The target is a Big-1 domain-containing protein from an Actinomycetes bacterium, possibly just one domain of it. The site is a stretch of strands and loops where hydrophobic side chains lie among charged ones.

Target sequence: MLELLVALTLPFKAILHAPTHTPHVNTPWPISIRVTDRTGHPIRARLTMRLLLGGVPVGKVDNGRVYTFTGTWRERKGEEITFPAEGRGHRLTFEALVTARGRTVKLNYWVQPR

Starting antibody Fv: VH: QVQLVQSGAEVKKPGSSVKVSCKASGYTFTYYAIHWVRQAPGQGLEWMGWIAASFDKTQYNEKFKGRVTITADKSTSTAYMELSSLRSEDTAVYYCARLPDAGDYWGQGTTVTVSS VL: DIQMTQSPSSLSASVGDRVTITCKASQNIYIYVAWYQQKPGKAPKSLISSASNLQSGVPSRFSGSGSGTDFTLTISSLQPEDFATYFCQQNEGDYATFGQGTKVEIK

The two are predicted to dock like this:
């Protein structure tokens, strides 16, 4: 019997850009998320975001809002993520869920506010 | 590498308490929550709670209604689970674990037997 | 809280069979599902995280799929070492709920 091995391949690319792993507390942390097909062309995507502490969820970004966009998503100026003083010194994970072309991926980024 | 090593088996009488330890090594203890999961003989997995030691933050399964207390000692990288007012139905293997997306790290299990 | 319902509760299969186990969540949990294998007398072993991410050292015959409420673990060609009990688990919220398990037995 011929066994056909099909590698799991996402039909798109998703990239998170963040300014720093160690943002100052209460300071804007401007991120962007770019979603393209495998040849680099912008495609439609959905995005929701949350924060984890030690791998367990501790909050949702923008109350769990689901964003729809094509190509690149950025927060509006003045609406950027901030980390409150209670987070100073603690290892957090920012997590973005990106859905495109019927598939969902996680983009995780550690943050230790200072 | 990453290890979770639990304290040894215990035999307890009804009405007493048990405290199981889980010593973590091979990673920064405060970066990951420790979960406690139990399994009665012939039964499925039952989640008991977690601790995120960085904030000493806990969450518990409501089923245990204040009978379970999960703590951690950051200086020794050790988590503890104490179950009080033991009953025969608390007879189980108790596991500590890092779950999920943090890798596949389970303690070896601690058998707790509650009998008269 | 979120319930996870597995089916079937048990199944019998032969070496080489394709085995499919399903898990349904009582509400949308996005992709926050893990799958575990457990052999008698042993701690569970993680196979899949985030619905479809194969864990290190897990053979490629294991795969996971789904999002939302319906999730599937597939073993493309069952091997003798795959006779075990399988559990799904959700962690979308701050609870970690397990399914009741599926026992896979040799036919």
């Amino acid at each position: 019997m011929l066994e056909l091995l099909v590698a799991l391949t996402l039909p798109f690319k998703a990239i998170l850009h963040a300014p720093t792993h160690t943002p100052h507390v209460n300071t804007p942390w401007p991120i962007s998320i770019r979603v393209t097909d495998r040849t680099g062309h912008p495609i439609r995507a959905r995005l929701t975001m949350r924060l984890l502490l030690g791998g367990v969820p501790v909050g949702k970004v923008d109350n769990g809002r689901v964003y729809t966009f094509t190509g690149t998503w950025r927060e509006r100026k003045g609406e950027e993520i901030t980390f409150p003083a209670e987070g100073r010194g603690h290892r957090l994970t920012f997590e973005a869920l990106v859905t495109a072309r019927g598939r969902t991926v996680k983009l995780n980024y550690w943050v230790q506010p200072r | 590498q990453v290890q979770l090593v639990q304290s040894g088996a215990e035999v307890k009488k009804p009405g007493s308490s048990v405290k199981v330890s889980c010593k973590a090594s091979g990673y920064t203890f405060t970066y990951y929550a420790i979960h406690w999961v139990r399994q009665a003989p012939g039964q499925g997995l039952e989640w008991m709670g977690w601790i995120a030691a960085s904030f000493d933050k806990t969450q518990y399964n409501e089923k245990f209604k204040g009978r379970v207390t999960i703590t951690a000692d950051k200086s020794t990288s050790t988590a503890y689970m104490e179950l009080s007012s033991l009953r025969s139905e608390d007879t189980a293997v108790y596991y500590c674990a890092r779950l999920p997306d943090a890798g596949d790290y389970w303690g070896q299990g601690t058998t707790v037997t509650v009998s008269s | 809280d979120i319930q996870m319902t597995q089916s079937p509760s048990s199944l019998s299969a032969s070496v080489g069979d394709r085995v499919t186990i399903t898990c349904k969540a009582s509400q949308n949990i996005y992709i926050y599902v893990a799958w575990y294998q457990q052999k008698p007398g042993k701690a569970p072993k993680s196979l899949i995280s985030s619905a479809s991410n194969l864990q290190s050292g897990v053979p490629s015959r294991f795969s996971g799929s789904g999002s939302g409420t319906d999730f599937t673990l597939t073993i493309s060609s069952l091997q003798p070492e795959d006779f075990a009990t399988y559990f799904c688990q959700q962690n979308e919220g701050d609870y970690a709920t397990f399914g009741q398990g599926t026992k896979v037995e040799i036919k």

All structures and binding effects here are inferred by computation, and none has been measured. H: and L: mark the antibody's heavy and light chains, each numbered sequentially, and unprefixed residues belong to the target. Each round is compared with the parent sequence, the best design up to that point.

Round 1 pairs L:Y30F with L:D94S. L:Tyr30 rests on Leu97, and L:Asp94 grazes Pro57. The design scores above the start and becomes the parent sequence. L:Phe30 adds Thr48 and Val66, a largely nonpolar patch that plausibly suits a ring without a hydroxyl. L:Ser94 still only grazes Pro57, but L:Glu92 gains a salt bridge to Lys60 and L:Asn91 a backbone hydrogen bond to Arg50. Either mutation could be responsible.

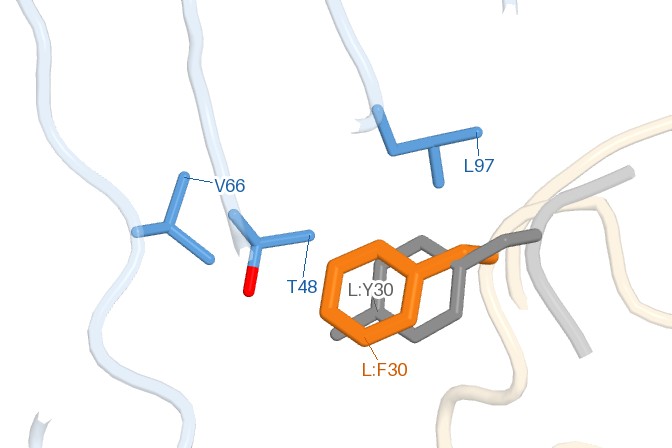
L:Y30F beside Thr48, Val66 and Leu97, with the old side chain gray, the new one orange and target residues blue. These views use one predicted model apiece and draw its polar contacts as dashes; only those that persist from model to model count as bonds in the text.

Round 2 tries L:Y32F and L:N91S. L:Tyr32 lies against Arg50, Glu95 and Leu97 and hydrogen-bonds to Glu95, while L:Asn91 makes the backbone bond to Arg50. The pair is predicted to bind more weakly. Serine keeps that bond, but phenylalanine loses Glu95, suggesting that the tyrosine hydroxyl matters.

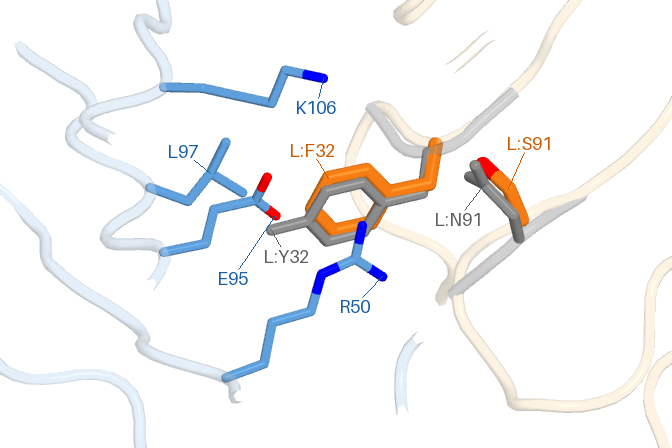
L:Y32F and L:N91S with Arg50, Glu95 and Leu97.

Round 3 combines H:A33V, H:A52G and L:Y32E. H:Ala33 touches Val56 and bonds backbone to backbone with Gly54, H:Ala52 touches Leu53, and L:Tyr32 spans Arg50, Glu95 and Leu97. The variant underperforms in silico. Valine preserves its contacts, but glycine loses Leu53. L:Glu32 forms salt bridges with Arg50 and Lys106, yet leaves Leu97 and crowds the like-charged Glu95, probably a poor trade.

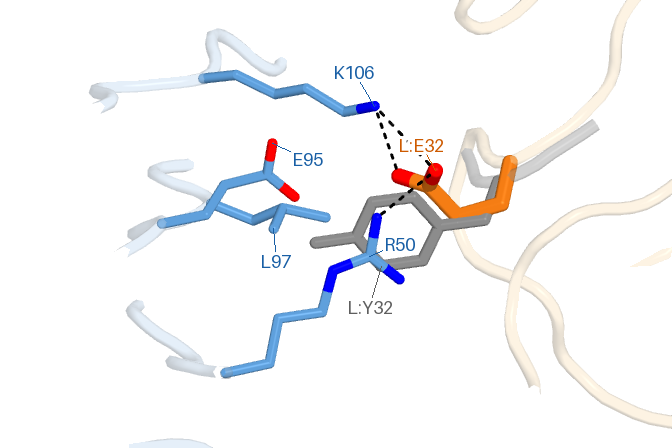
L:Y32E among Arg50, Glu95, Leu97 and Lys106.

In round 4, H:A52L enlarges the alanine on Leu53, and H:D101Y replaces the salt-bridge partner of Lys106. The design scores about level with the parent sequence, which stays. H:Leu52 adds Gly54 and Val56, while H:Tyr101 meets Leu52 and Gly55 and hydrogen-bonds to Thr93. These gains may offset the lost salt bridge and thinner contacts around His90.

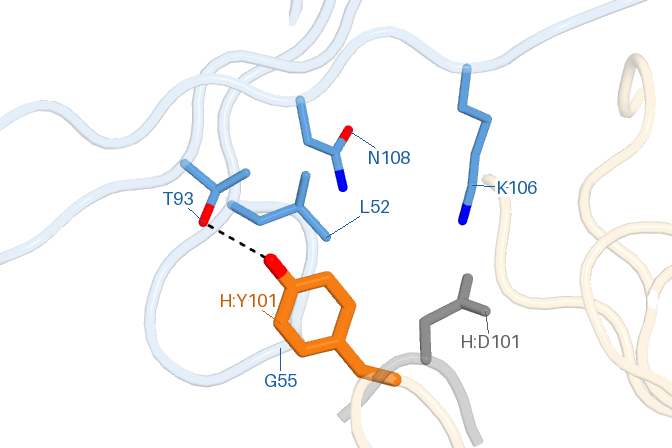
H:D101Y with Leu52, Gly55, Thr93 and Lys106.

Round 5 brings H:F55N, L:F30W and L:S50K. H:Phe55 covers Glu86 and His90, L:Phe30 covers Thr48, Val66 and Leu97, and L:Ser50 hydrogen-bonds to Lys106. This is expected to be a much weaker binder. Tryptophan holds the same patch, but asparagine hardly reaches the target and L:Lys50 sets one positive charge beside another at Lys106. Lost packing and repulsion are the likely costs.

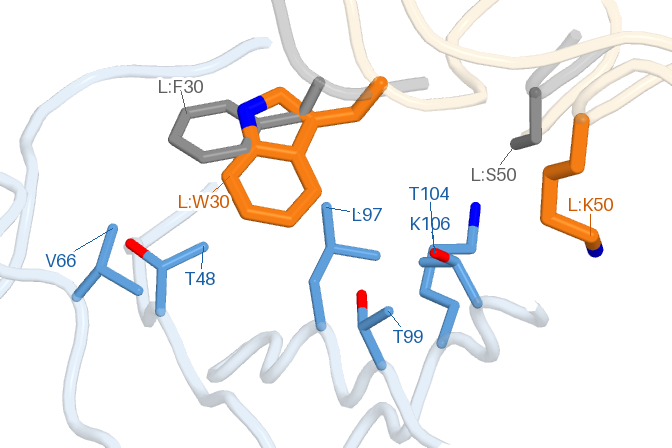
L:F30W and L:S50K near Thr48, Val66, Leu97 and Lys106.

Round 6 makes H:Y31I, H:Y32F and L:Y32G. H:Tyr31 leans on and hydrogen-bonds to Arg91, H:Tyr32 brushes Gly54, and L:Tyr32 sits over Arg50, Glu95 and Leu97. The result scores far below the parent sequence. The antibody cannot be placed reliably, so there are no new contacts to read, though removing the light-chain ring is a reasonable suspect.

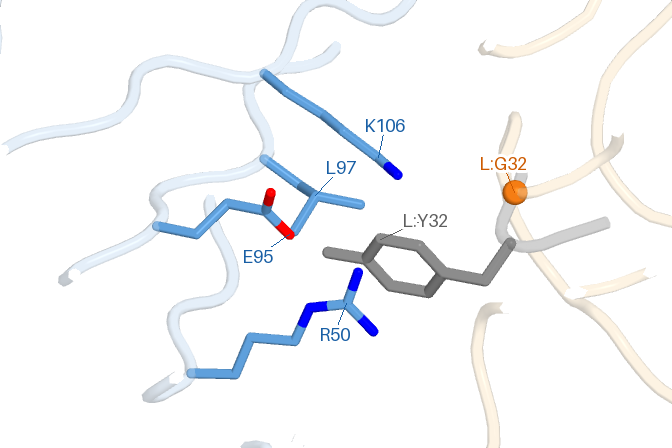
L:Y32G with Arg50, Glu95 and Leu97.

Round 7 introduces L:E92D and L:A96Y. L:Glu92 has a salt bridge to Lys60 and a backbone bond to Arg50, whereas L:Ala96 makes no lasting contact. Together they are expected to enhance affinity, and both enter the parent sequence. Aspartate keeps both interactions, and L:Tyr96 reaches Val56 and Pro57. Covering that hydrophobic surface may explain the gain, although neither mutation is tested alone.

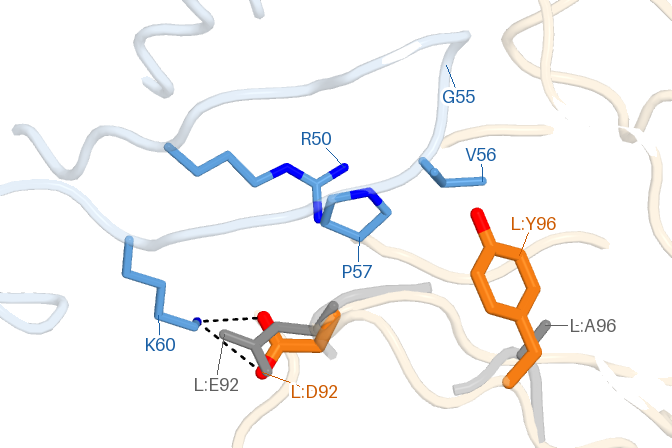
L:E92D and L:A96Y with Arg50, Val56, Pro57 and Lys60.

Round 8 applies L:Y32D to the ring on Arg50 and Leu97, and L:D92L to the acid paired with Lys60. Binding is predicted to be weaker. L:Asp32 bridges to Arg50 and Lys106 but gives up Leu97 and the Glu95 hydrogen bond, and leucine loses Lys60. Again, new salt bridges seem a poor substitute for the tyrosine.

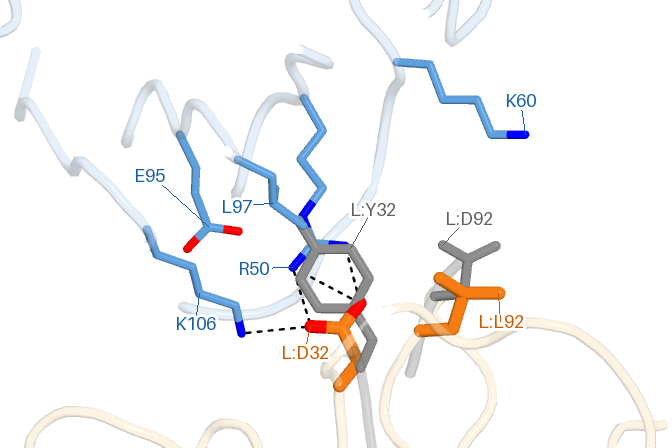
L:Y32D and L:D92L with Arg50, Lys60, Glu95 and Lys106.

Round 9 tests H:F55A and L:N91Y. H:Phe55 now touches Leu53, Glu86, Gly87 and His90, and L:Asn91 still bonds to Arg50. The design scores below the parent sequence. Alanine retains only Leu53 and His90, and L:Tyr91 loses the Arg50 bond, perhaps because it is too bulky here.

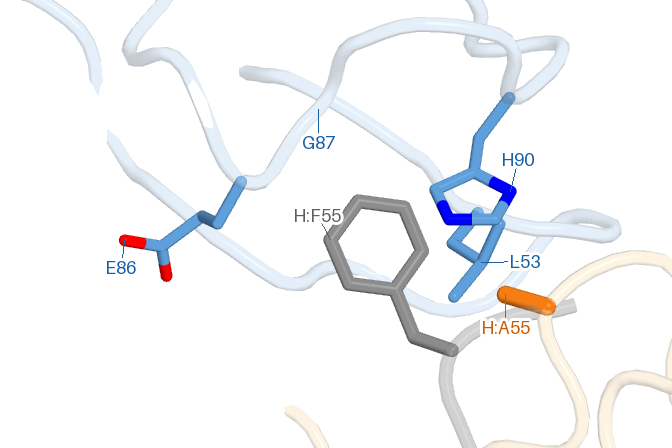
H:F55A with Leu53, Glu86, Gly87 and His90.

Round 10 takes H:A52I, at the Leu53 contact, with L:N91D, at the backbone bond to Arg50. The combination is expected to reduce affinity. Isoleucine adds Val56, and aspartate keeps the bond and gains a salt bridge to Arg50. Both look favorable locally, but H:Asp101 now lies near Glu95 and some heavy-chain contacts disappear, so the cause is unclear.

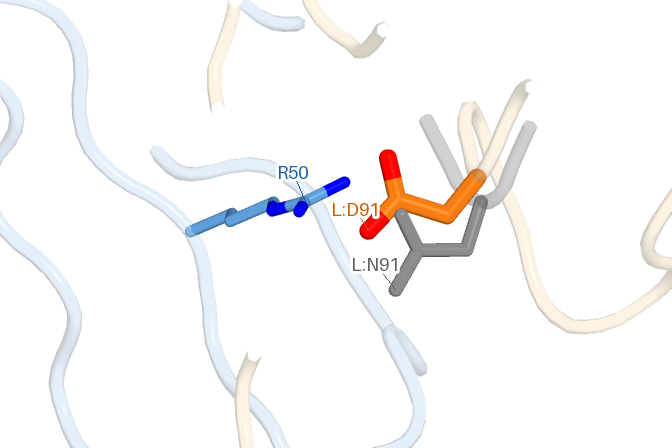
L:N91D beside Arg50.

In round 11, H:F55I replaces the ring reaching from Leu53 to His90, and H:L99G removes a side chain with no persistent target contact. The variant underperforms badly in silico. The antibody shifts on the target, and H:Ile55 touches only Leu53. The lost ring may matter, and glycine may also loosen CDR-H3.

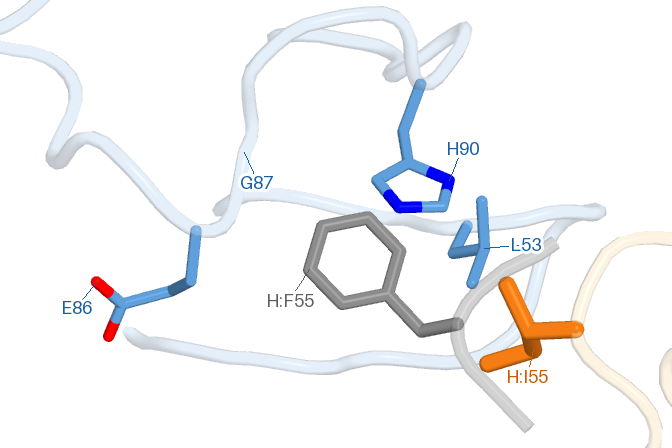
H:F55I with Leu53, Glu86, Gly87 and His90.

Round 12 combines H:A52I, L:N53T and L:G93T. H:Ala52 touches Leu53, L:Asn53 stays off the target, and L:Gly93 skims Pro57. This design is predicted to bind more tightly and becomes the parent sequence. H:Ile52 spans Leu53 and Val56, a natural hydrophobic match, while neither threonine adds a contact. Since the same isoleucine appears in round 10, its partners evidently matter, and contacts alone do not explain the difference.

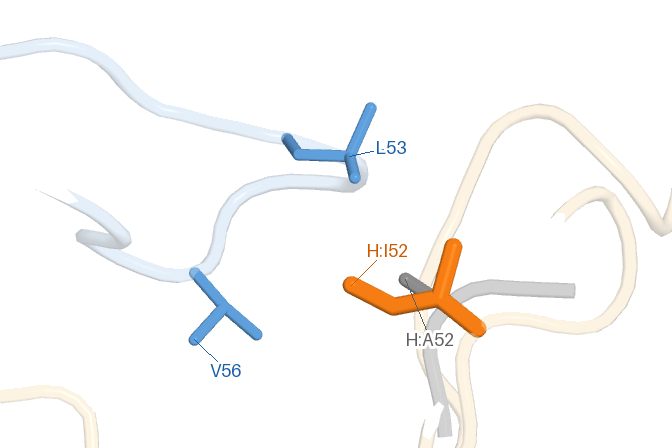
H:A52I with Leu53 and Val56.

Round 13 makes H:Y31A, H:I52P and H:F55T. H:Tyr31 now just brushes Gly54, H:Ile52 covers Leu53 and Val56, and H:Phe55 covers Leu53 and His90. A far weaker binder is expected. Proline loses Val56, threonine loses Leu53, and L:Tyr32 no longer bonds to Glu95. Weakened CDR-H2 packing may unsettle the whole interface.

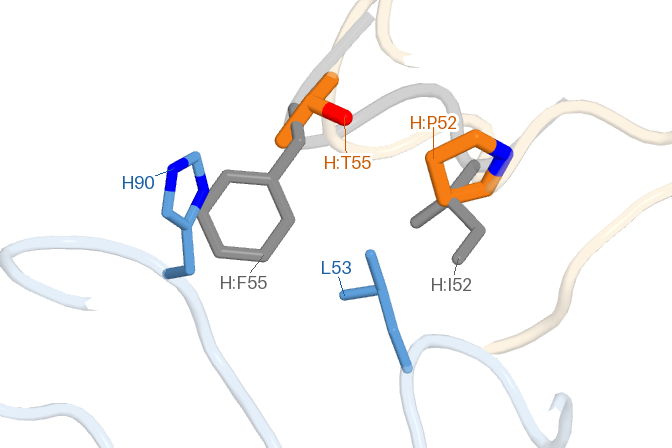
H:F55T and H:I52P with Leu53 and His90, the old binder laid onto the new pose.

Round 14 pairs H:Y31A, at the glancing Gly54 contact, with L:S94A, where serine now bonds backbone to backbone with Pro57. Predicted affinity is essentially unchanged, and the parent sequence is kept. Both alanines touch the target only lightly, and the Pro57 bond goes. Neither original side chain seems essential, which points to the CDR-H2 mutations in round 13.

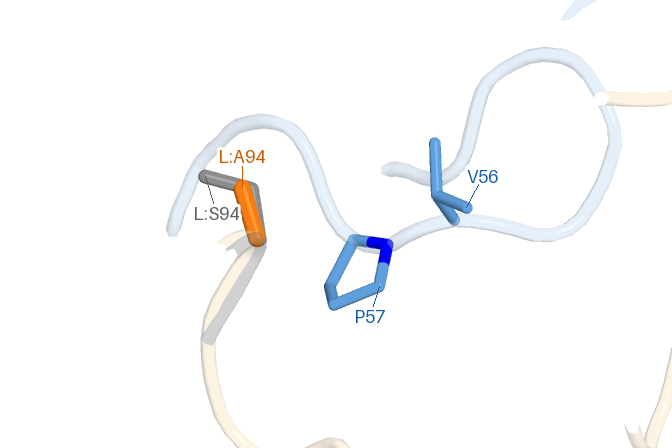
L:S94A near Val56 and Pro57.

Round 15 tries L:F30T and L:Y32I, replacing the ring on Thr48, Val66 and Leu97 and the ring on Arg50, Glu95 and Leu97. The design scores far below the parent sequence. Threonine falls out of contact and isoleucine keeps only Arg50, so these short, branched side chains apparently cannot cover the strand surface.

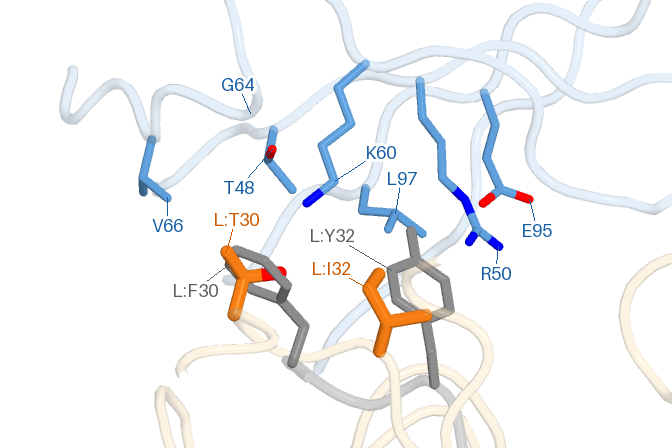
L:Y32I and L:F30T with Thr48, Arg50, Val66, Glu95 and Leu97.

Round 16 introduces L:T93Y and L:S94W. L:Thr93 skims Pro57, and L:Ser94 makes the backbone bond to it. Much weaker binding is predicted. Tryptophan keeps that bond, and tyrosine lies against Pro57 and Val58, hydrogen-bonding to the Val58 backbone. However, L:Phe30 loses Leu97, L:Ile31 loses Thr104 and L:Tyr32 loses its Glu95 bond, as though bulk in CDR-L3 pries CDR-L1 away.

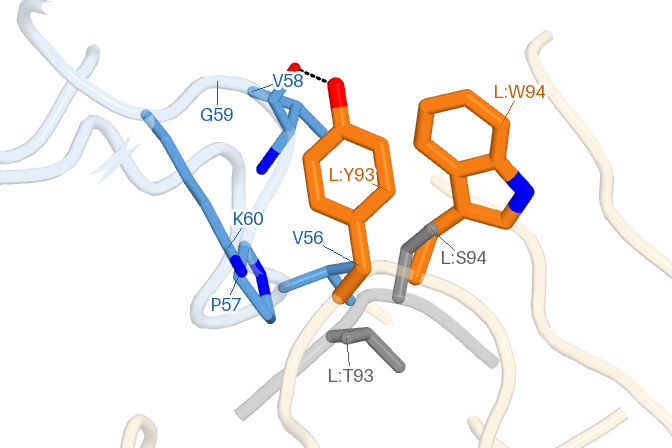
L:T93Y and L:S94W with Val56, Pro57 and Val58.

Round 17 combines H:S54K, at a serine lightly touching His90, with L:S94D, which restores the starting residue at the Pro57 bond. The pair is expected to reduce affinity sharply. Lysine finds no stable partner, aspartate loses the bond, and the same CDR-L1 contacts vanish. An acid may sit poorly beside nonpolar Val56 and Pro57, consistent with round 1.

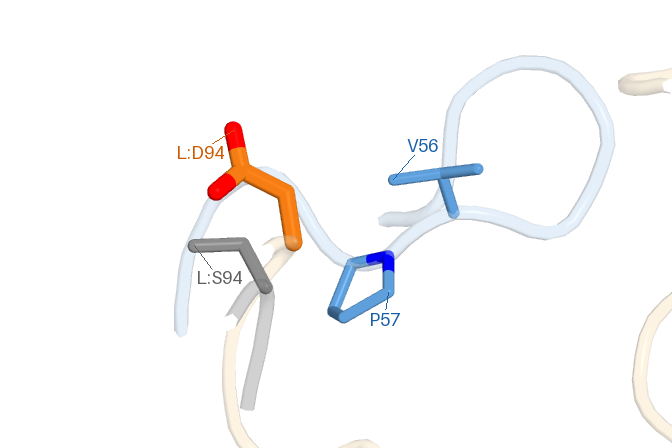
L:S94D near Val56 and Pro57.

Round 18 applies H:I52R to the residue on Leu53 and Val56, and L:S94M to the serine bonded to Pro57. The variant underperforms by a wide margin in silico. Arginine loses Val56 and brings charge to a hydrophobic spot, while methionine trades the Pro57 bond for contact with Val58. Either could account for the drop.

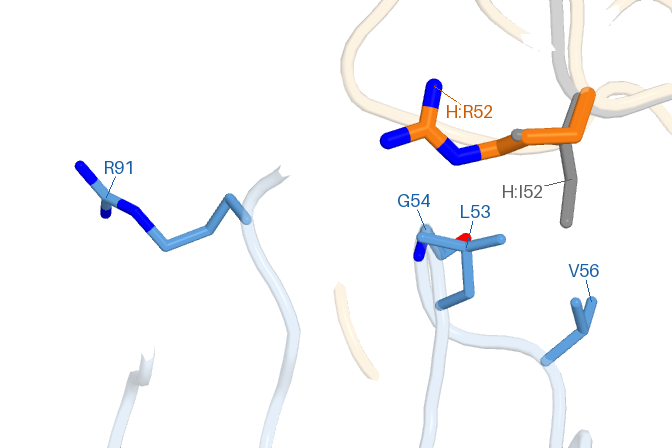
H:I52R with Leu53, Val56 and Arg91.

The best design overall comes from round 12. It carries H:A52I, L:Y30F, L:N53T, L:E92D, L:G93T, L:D94S and L:A96Y, has a confidently modelled interface, and scores far above the start.

Final sequence: VH: QVQLVQSGAEVKKPGSSVKVSCKASGYTFTYYAIHWVRQAPGQGLEWMGWIIASFDKTQYNEKFKGRVTITADKSTSTAYMELSSLRSEDTAVYYCARLPDAGDYWGQGTTVTVSS VL: DIQMTQSPSSLSASVGDRVTITCKASQNIFIYVAWYQQKPGKAPKSLISSASTLQSGVPSRFSGSGSGTDFTLTISSLQPEDFATYFCQQNDTSYYTFGQGTKVEIK

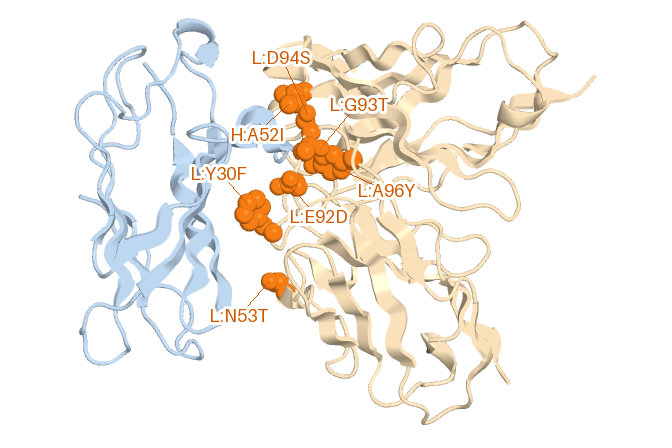
The final complex, with the target pale blue, the binder pale orange and side chains that differ from the start as orange spheres.

Although mutations always come in groups, the predictions favor a consistent pattern. On the strands they favor aromatic cover, with phenylalanine at L:30 over Thr48, Val66 and Leu97, and tyrosine at L:32 over Arg50 and Leu97, bonded to Glu95. Along Leu53, Val56 and Pro57 they favor hydrophobic packing from H:Trp50, H:Ile52, L:Tyr96 and H:Phe55, which also reaches His90. Polar contacts complete the interface: an acid at L:92 for Lys60, L:Asn91 for Arg50, L:Ser50 and the apparently replaceable H:Asp101 for Lys106, and H:Ala33 for the Gly54 backbone. L:94 does best as serine or alanine.

The predictions disfavor shrinking the rings at L:30, L:32 or H:55, trading L:Tyr32 for salt bridges, and placing positive charge beside Lys106 or at H:52. They also disfavor bulky or acidic residues at L:94, where local gains can come at the expense of CDR-L1.